# A nanobody against a Ruminococcus acetyltransferase

A tryptophan on a β-strand marks this site on the [ribosomal protein bS18]-alanine N-acetyltransferase of Ruminococcus, amid hydrophobic patches and acidic side chains. All structures and outcomes here were computed, with each effect judged by comparing predicted interfaces, and none was measured.

Target: MLKIVPMTEDNVAEAAALSAACLKEAWSEEVCRAQLNNPNDRTLLAYAEGKAAGFLSCWYIAGEAEINNICVLPEFRRQGIARAMFDEIFKELSEAESWVLEVRESNSAAIALYESLGFEKAGVRRNFYDDPCENAVIMTKQST

Starting nanobody: EVQLVESGGGLVQAGGSLRLSCVASGITSGLFSMAWYRQPPGNERDWVATIGLLSIHYADSVKGRFTVSRDNAKNTLYLQMNSLEPEDTATYYCWDYYRKIWGQGTLVTVSS

This is the structural model for those sequences.
Amino acid sequence: MLKIVPMTEDNVAEAAALSAACLKEAWSEEVCRAQLNNPNDRTLLAYAEGKAAGFLSCWYIAGEAEINNICVLPEFRRQGIARAMFDEIFKELSEAESWVLEVRESNSAAIALYESLGFEKAGVRRNFYDDPCENAVIMTKQST
Amino acid sequence: EVQLVESGGGLVQAGGSLRLSCVASGITSGLFSMAWYRQPPGNERDWVATIGLLSIHYADSVKGRFTVSRDNAKNTLYLQMNSLEPEDTATYYCWDYYRKIWGQGTLVTVSS
């Protein structure tokens, strides 16, 4: 059973653990708590069979939403969890006029997923990522 | 350890200008989407401006007076504040949307 819930005081420890498995610059529990006090920021956690499986974070301002982080743990991949998190945030922010994200140029699987969700390539940013150094593809989606 | 350090705050007369800086240290890549927030004395933290991947957004109360910018060569976020008013008095904080961290804050006091 897949469940998508907001990050709250009750699950910050799981959010921190997910970030440590996924991000180069992991979030501490204190960082996760600080996020709760930013009204423009949104973080969702995905649970598969009662286990923390992934997260998505974005900001939403003036009709624009930007996806900042998305991760699904390796053992939970290929189960539609990333799509489910997108579907949930699209529903929560149904008033959003546009969406933006960035992705490693070499990450063809993620790019294909984002295209299937209605994102289109909008630009390239040189050396946006490091370790390894790589360009980012900027992708946008219009909610019309 | 990633840290954001704001500077440039101080006392200024109404109608004056200040430029705030937010320097990121301990990062391995440049700055991405960033924001400025402010917390007036005795009040909650209010959003001021966001510089995103493709666009820049301002709170209505600061449009036309404040300008956010970013210099990734210096890992620095700026806030140029013009035509300051007493209601702009606050501690100003920078926020990193990707790393989910706040800066320490810098106090701006606008005297009437």

Numbering runs sequentially along each chain, without an antibody scheme. Every mutation was made in the binder, and each variant was built on and compared with the running best.

## 1. K100S

Binder K100, in CDR3, lay against target W27 and Q35, formed a salt bridge with D41 and hydrogen-bonded to S57. With serine there, the ranking held level. The short side chain touched and hydrogen-bonded to target W27 alone, suggesting that the salt bridge was dispensable. Lysine stayed.

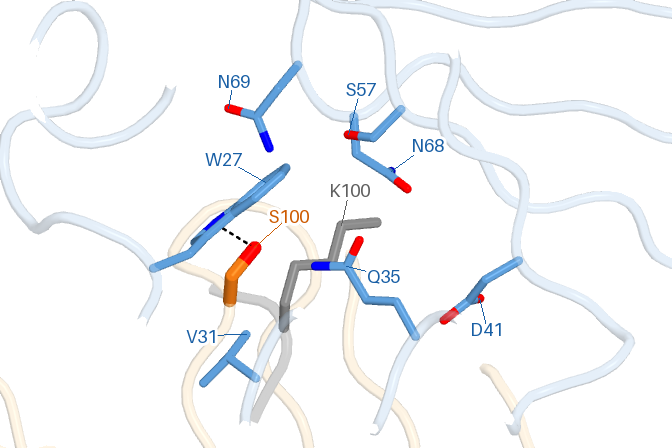
K100S near target W27, D41 and S57, with the old side chain gray, the new one orange and target residues blue. Here and below, any dashes link polar atoms that lie close in one sampled model; the discussion ignores those that don't recur across predictions.

## 2. L53Y and S55I

In CDR2, L53 nestled against target E66, V100, L101 and F128, its backbone hydrogen-bonded to E66, while S55 bonded to target E64. The variant ranked far lower and was discarded. Tyrosine touched only target V100 and I138, and isoleucine met E64 without a hydrogen bond. Poor ring fit, a greasy group beside a carboxylate, or both may have been responsible.

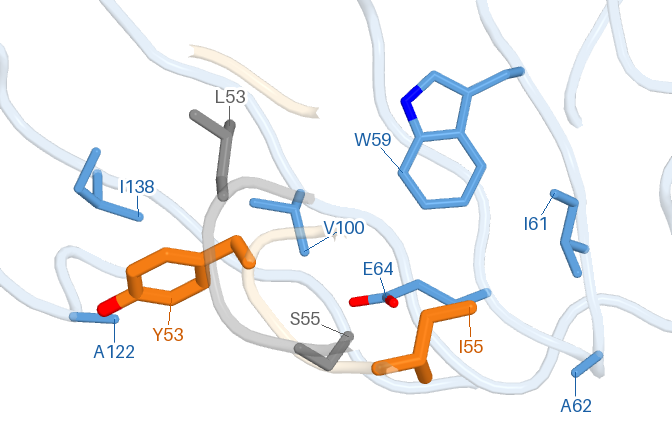
L53Y and S55I with target E64, V100 and I138.

## 3. F32W and S33Y

In CDR1, F32 rested on target F128 and S33 hydrogen-bonded to target E66. Enlarging both sent the design far down the ranking, and neither was kept. Tryptophan added target R125, and tyrosine bonded to target E102 and the I67 backbone. However, binder L53 lost contact with target E66 and L101, so the added bulk may have unseated a neighbor.

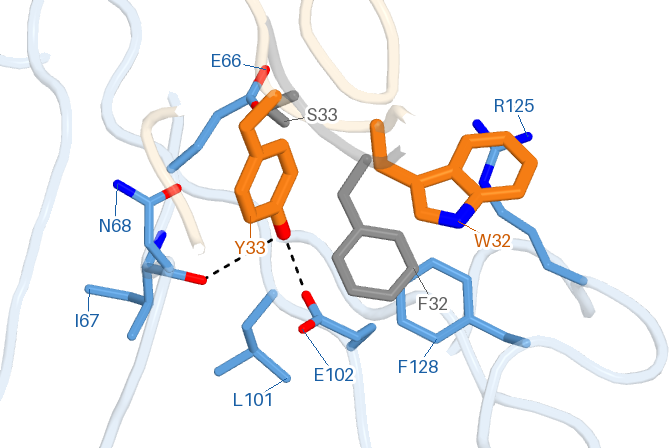
F32W and S33Y with target E66, E102, R125 and F128.

## 4. S33K

This mutation replaced only the serine bonded to target E66. It ranked far lower and was dropped. Lysine formed salt bridges with target E66 and E102 and reached I67 and N68, while binder Y98 lost its hold on E102. In this background, crowding may have outweighed the complementary charge.

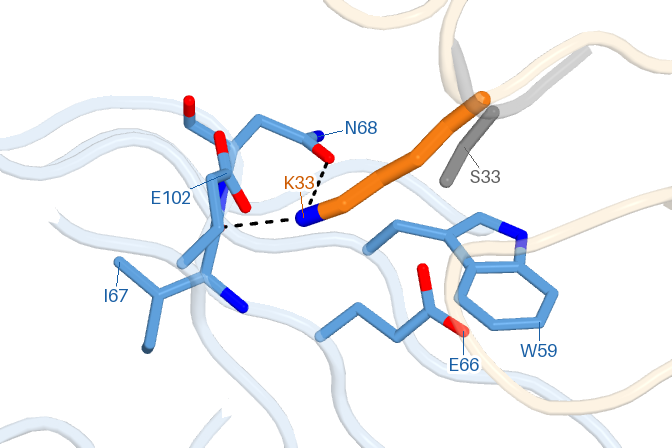
S33K with target E66, I67, N68 and E102.

## 5. T50A

T50, in CDR2, sat against target W59 and I61. The alanine variant ranked higher and became the running best. Alanine touched only W59, but binder A35 now met that ring too, and binder Y97 bonded to the backbone of target E66. Removing threonine's branch probably let the surfaces settle closer.

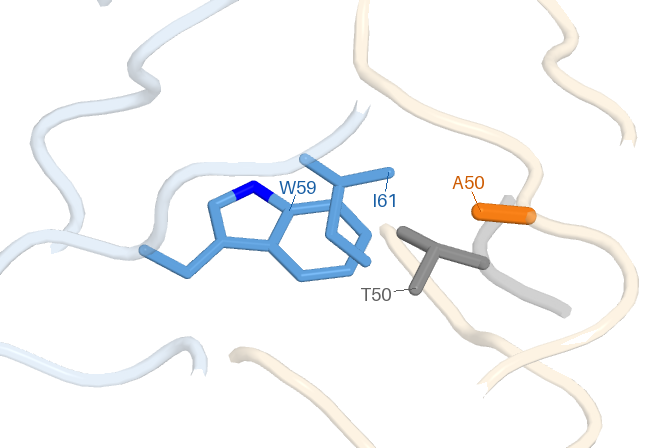
T50A with target W59 and I61.

## 6. S29K and Y97H

S29, in CDR1, merely grazed target D130. Y97, in CDR3, contacted target C58, W59, E66 and N68 and bonded to the E66 backbone. Together the mutations ranked higher, and both were carried forward. Lysine still only skimmed D130, while histidine stayed against W59 and N68 and hydrogen-bonded to N68. A smaller polar ring or a positive charge near the aspartate could have helped, but neither was tested alone.

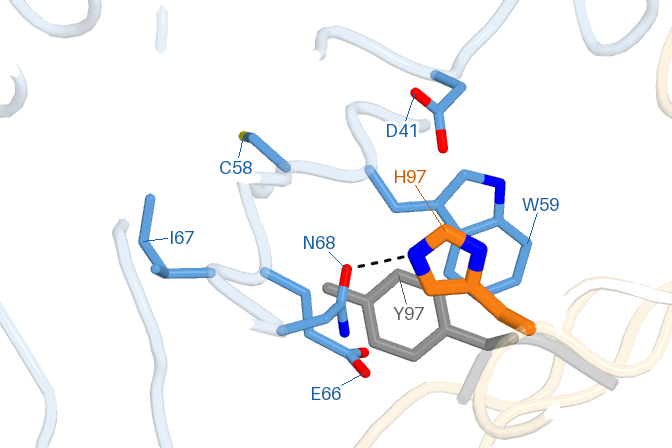
Y97H with target W59, E66 and N68.

## 7. W95I and Y98F

In CDR3, W95 covered target A34, N38 and W59, whereas Y98 by now only brushed target F128. The ranking scarcely moved, so both stayed as they were. Isoleucine made faint contact with target N38, and the phenylalanine backbone bonded to target N69. New polar contacts, including binder R99 with target E25, may have offset the lost packing.

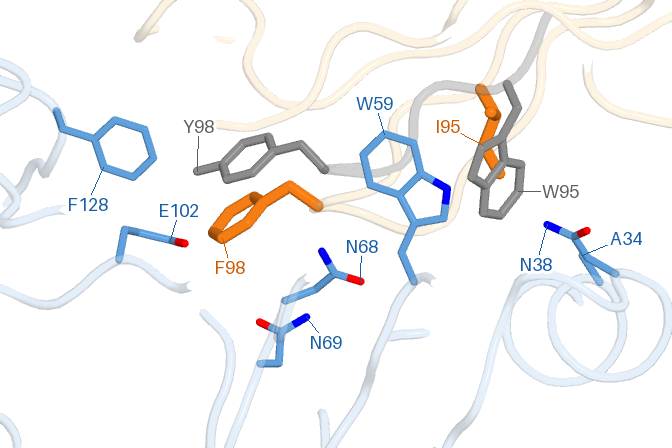
W95I and Y98F with target A34, N38, W59 and N69.

## 8. A50I and L54T

Binder A50 now touched target I61, and L54 lay on target V100 and I138. This variant fell far lower and was set aside. Isoleucine contacted target W59 and I61, while threonine left the hydrophobic patch to bond with target E64. Restored branching at 50 and lost leucine packing at 54 were both plausible causes.

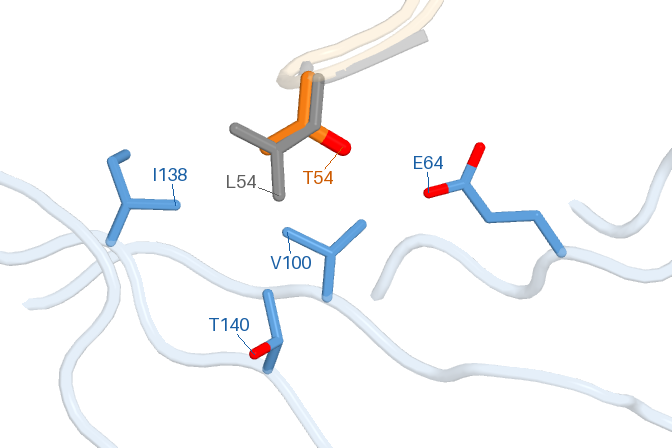
L54T with target E64, V100 and I138.

## 9. Y98Q

Binder Y98 had only a glancing contact with target F128. Glutamine ranked about the same and was not adopted. It hovered near target E66, N68, E102 and F128, suggesting that this position contributed little.

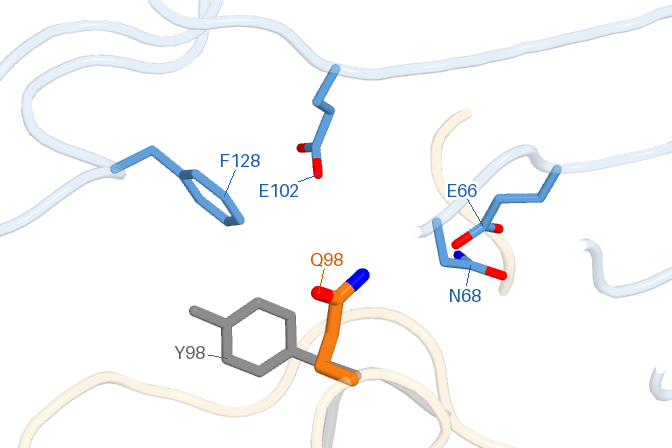
Y98Q with target E66, N68, E102 and F128.

## 10. S33K and W95L

Binder S33 touched target W59 and bonded to E66, while W95 lay across target A34, N38 and W59. The pair left the ranking essentially unchanged and was not retained. Lysine formed a salt bridge with target E102, and leucine made only slight contacts. Unlike in variant 4, lysine had no Y98 packing on E102 to disrupt, which may explain the tolerance, though W95L and the altered background could also have mattered.

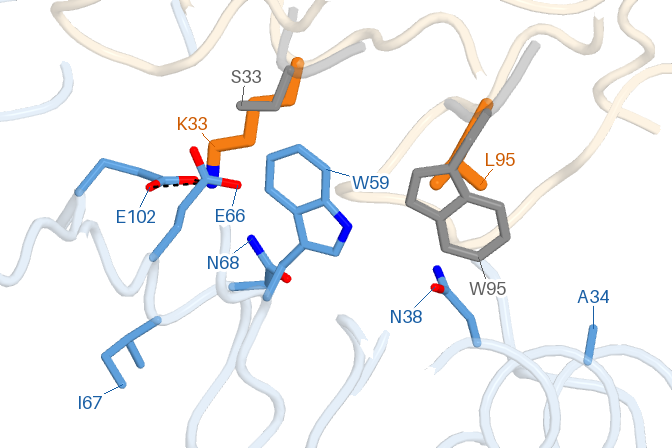
S33K and W95L with target N38, W59, E66 and E102.

## 11. F32Y and S55T

Binder F32 leaned on target F128, and S55 was now only loosely near target E64. The variant ranked level, leaving the running best in place. Tyrosine added target R125, and threonine hydrogen-bonded to E64. These conservative changes probably preserved the existing fit.

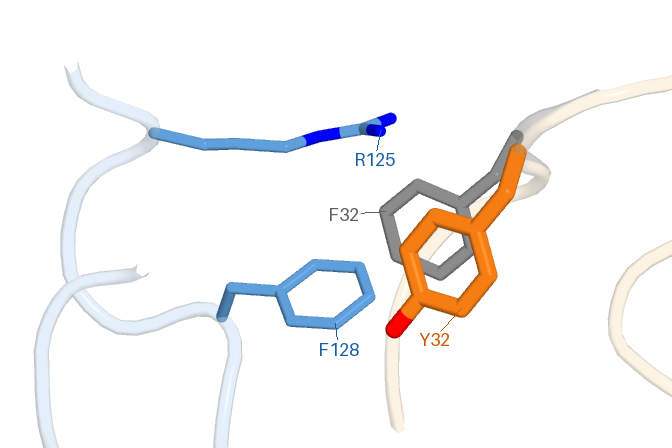
F32Y with target R125 and F128.

## 12. K100R

Binder K100 ran along target V31 and Q35 to pair with D41 and bond to S57. Arginine ranked neither higher nor lower, so lysine remained. It exchanged the salt bridge for hydrogen bonds to target Q35 and N69, again implying that the D41 pairing was optional.

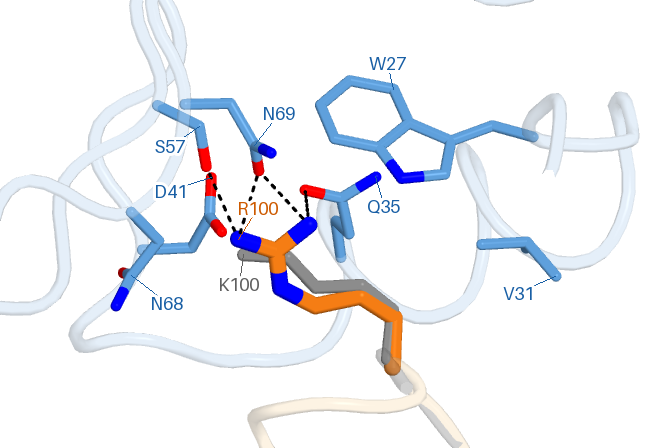
K100R with target Q35, D41, S57 and N69.

## 13. K29R and F32I

Binder K29 sat at the fringe of target D130, and F32 rested against target F128. No real shift in rank followed, and neither mutation was kept. Both new side chains touched F128, which apparently accepted an aliphatic partner as well as a ring.

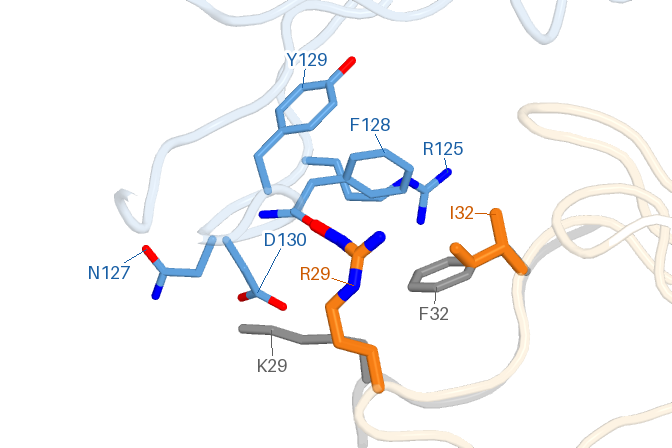
K29R and F32I with target F128 and D130.

## 14. S33N

Binder S33 contacted target W59 and hydrogen-bonded to E66. Asparagine tied with it in rank, and serine stayed. The amide preserved both interactions, as might be expected of another compact hydrogen-bond donor.

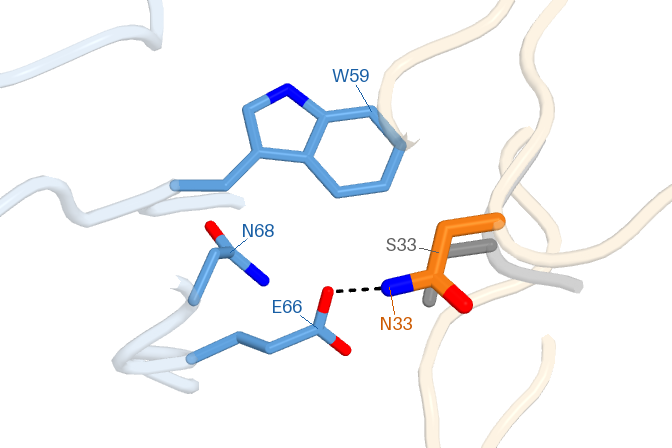
S33N with target W59, E66 and N68.

## 15. F32I and S33N

These mutations jointly replaced the binder's ring on target F128 and its hydroxyl at target E66. The ranking was again steady, and the running best stood. Isoleucine kept the F128 contact and asparagine the E66 bond, which probably sufficed.

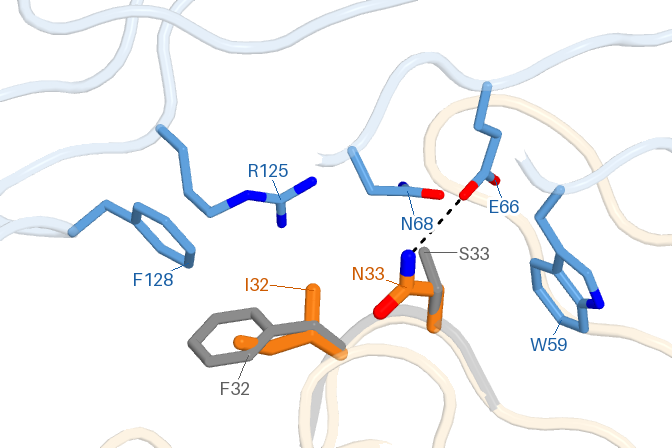
F32I and S33N with target E66 and F128.

## 16. Y98I

Here the binder tyrosine that brushed target F128 became a branched aliphatic residue. The variant ranked much as before and was not taken up. Isoleucine only skirted target E66 and N68, consistent with a permissive position.

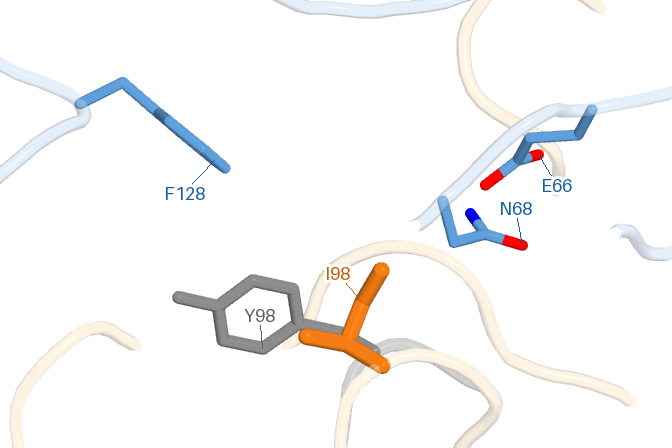
Y98I with target E66, N68 and F128.

## 17. M34I

M34, in CDR1, had little contact with target W59. Isoleucine made no appreciable difference to the rank, so methionine remained. The new side chain was equally remote, probably because this position usually faces the nanobody core.

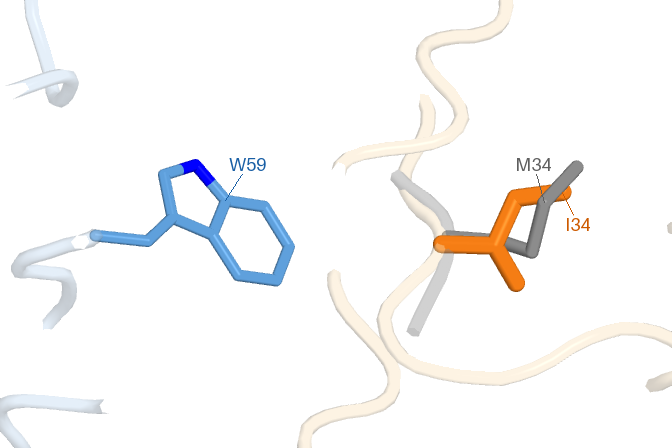
M34I with target W59.

## 18. G52M

G52, in CDR2, had no side chain and hardly reached target E66. Methionine ranked higher and was kept. It spread over target W59, I61 and E64, suggesting that a flexible, largely nonpolar chain filled space that glycine had left empty.

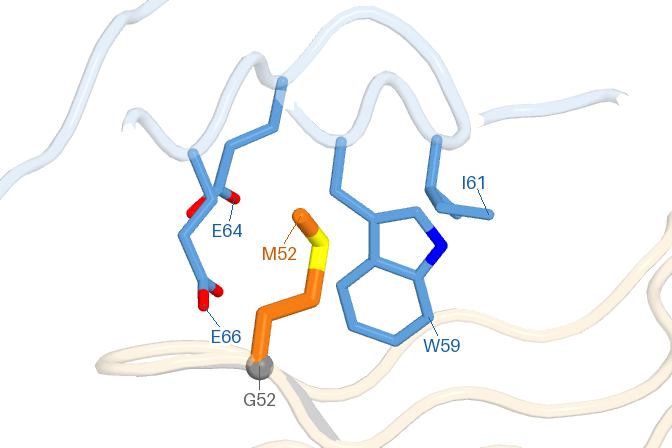
G52M with target W59, I61, E64 and E66.

## The resulting design

The best design carried S29K, T50A, G52M and Y97H. It ranked far higher than the starting nanobody, and its interface was predicted with confidence.

Final nanobody: EVQLVESGGGLVQAGGSLRLSCVASGITKGLFSMAWYRQPPGNERDWVAAIMLLSIHYADSVKGRFTVSRDNAKNTLYLQMNSLEPEDTATYYCWDHYRKIWGQGTLVTVSS

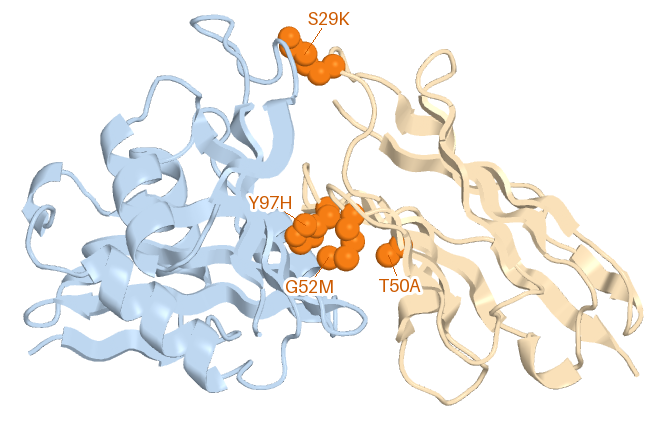
The final complex, with the target pale blue, the binder pale orange and side chains that differ from the start as orange spheres.

## What the predictions favor

The predictions favor close packing around target W59 and I61, with a small side chain at binder position 50 and a flexible hydrophobic one at 52. Binder H97 offered a compact polar ring between target W59 and N68, and K29 paired with target D130 in the final model, although their benefit was seen only jointly. Binder Y37, W47, H57 and W102 also lined the interface but were never varied.

The modelled interface further favors leucines at binder 53 and 54 against target V100, L101 and I138, and small hydrogen-bond donors at 33 and 55 for target E66 and E64. Binder positions 32, 95, 98 and 100 tolerated varied side chains.

The changes to avoid are those found in variants that ranked far lower: large aromatics at binder 32 and 33 together, tyrosine at 53 with isoleucine at 55, and isoleucine at 50 with threonine at 54. Lysine at 33 was risky and depended on context. On this acidic site, the predictions favor good fit over additional salt bridges.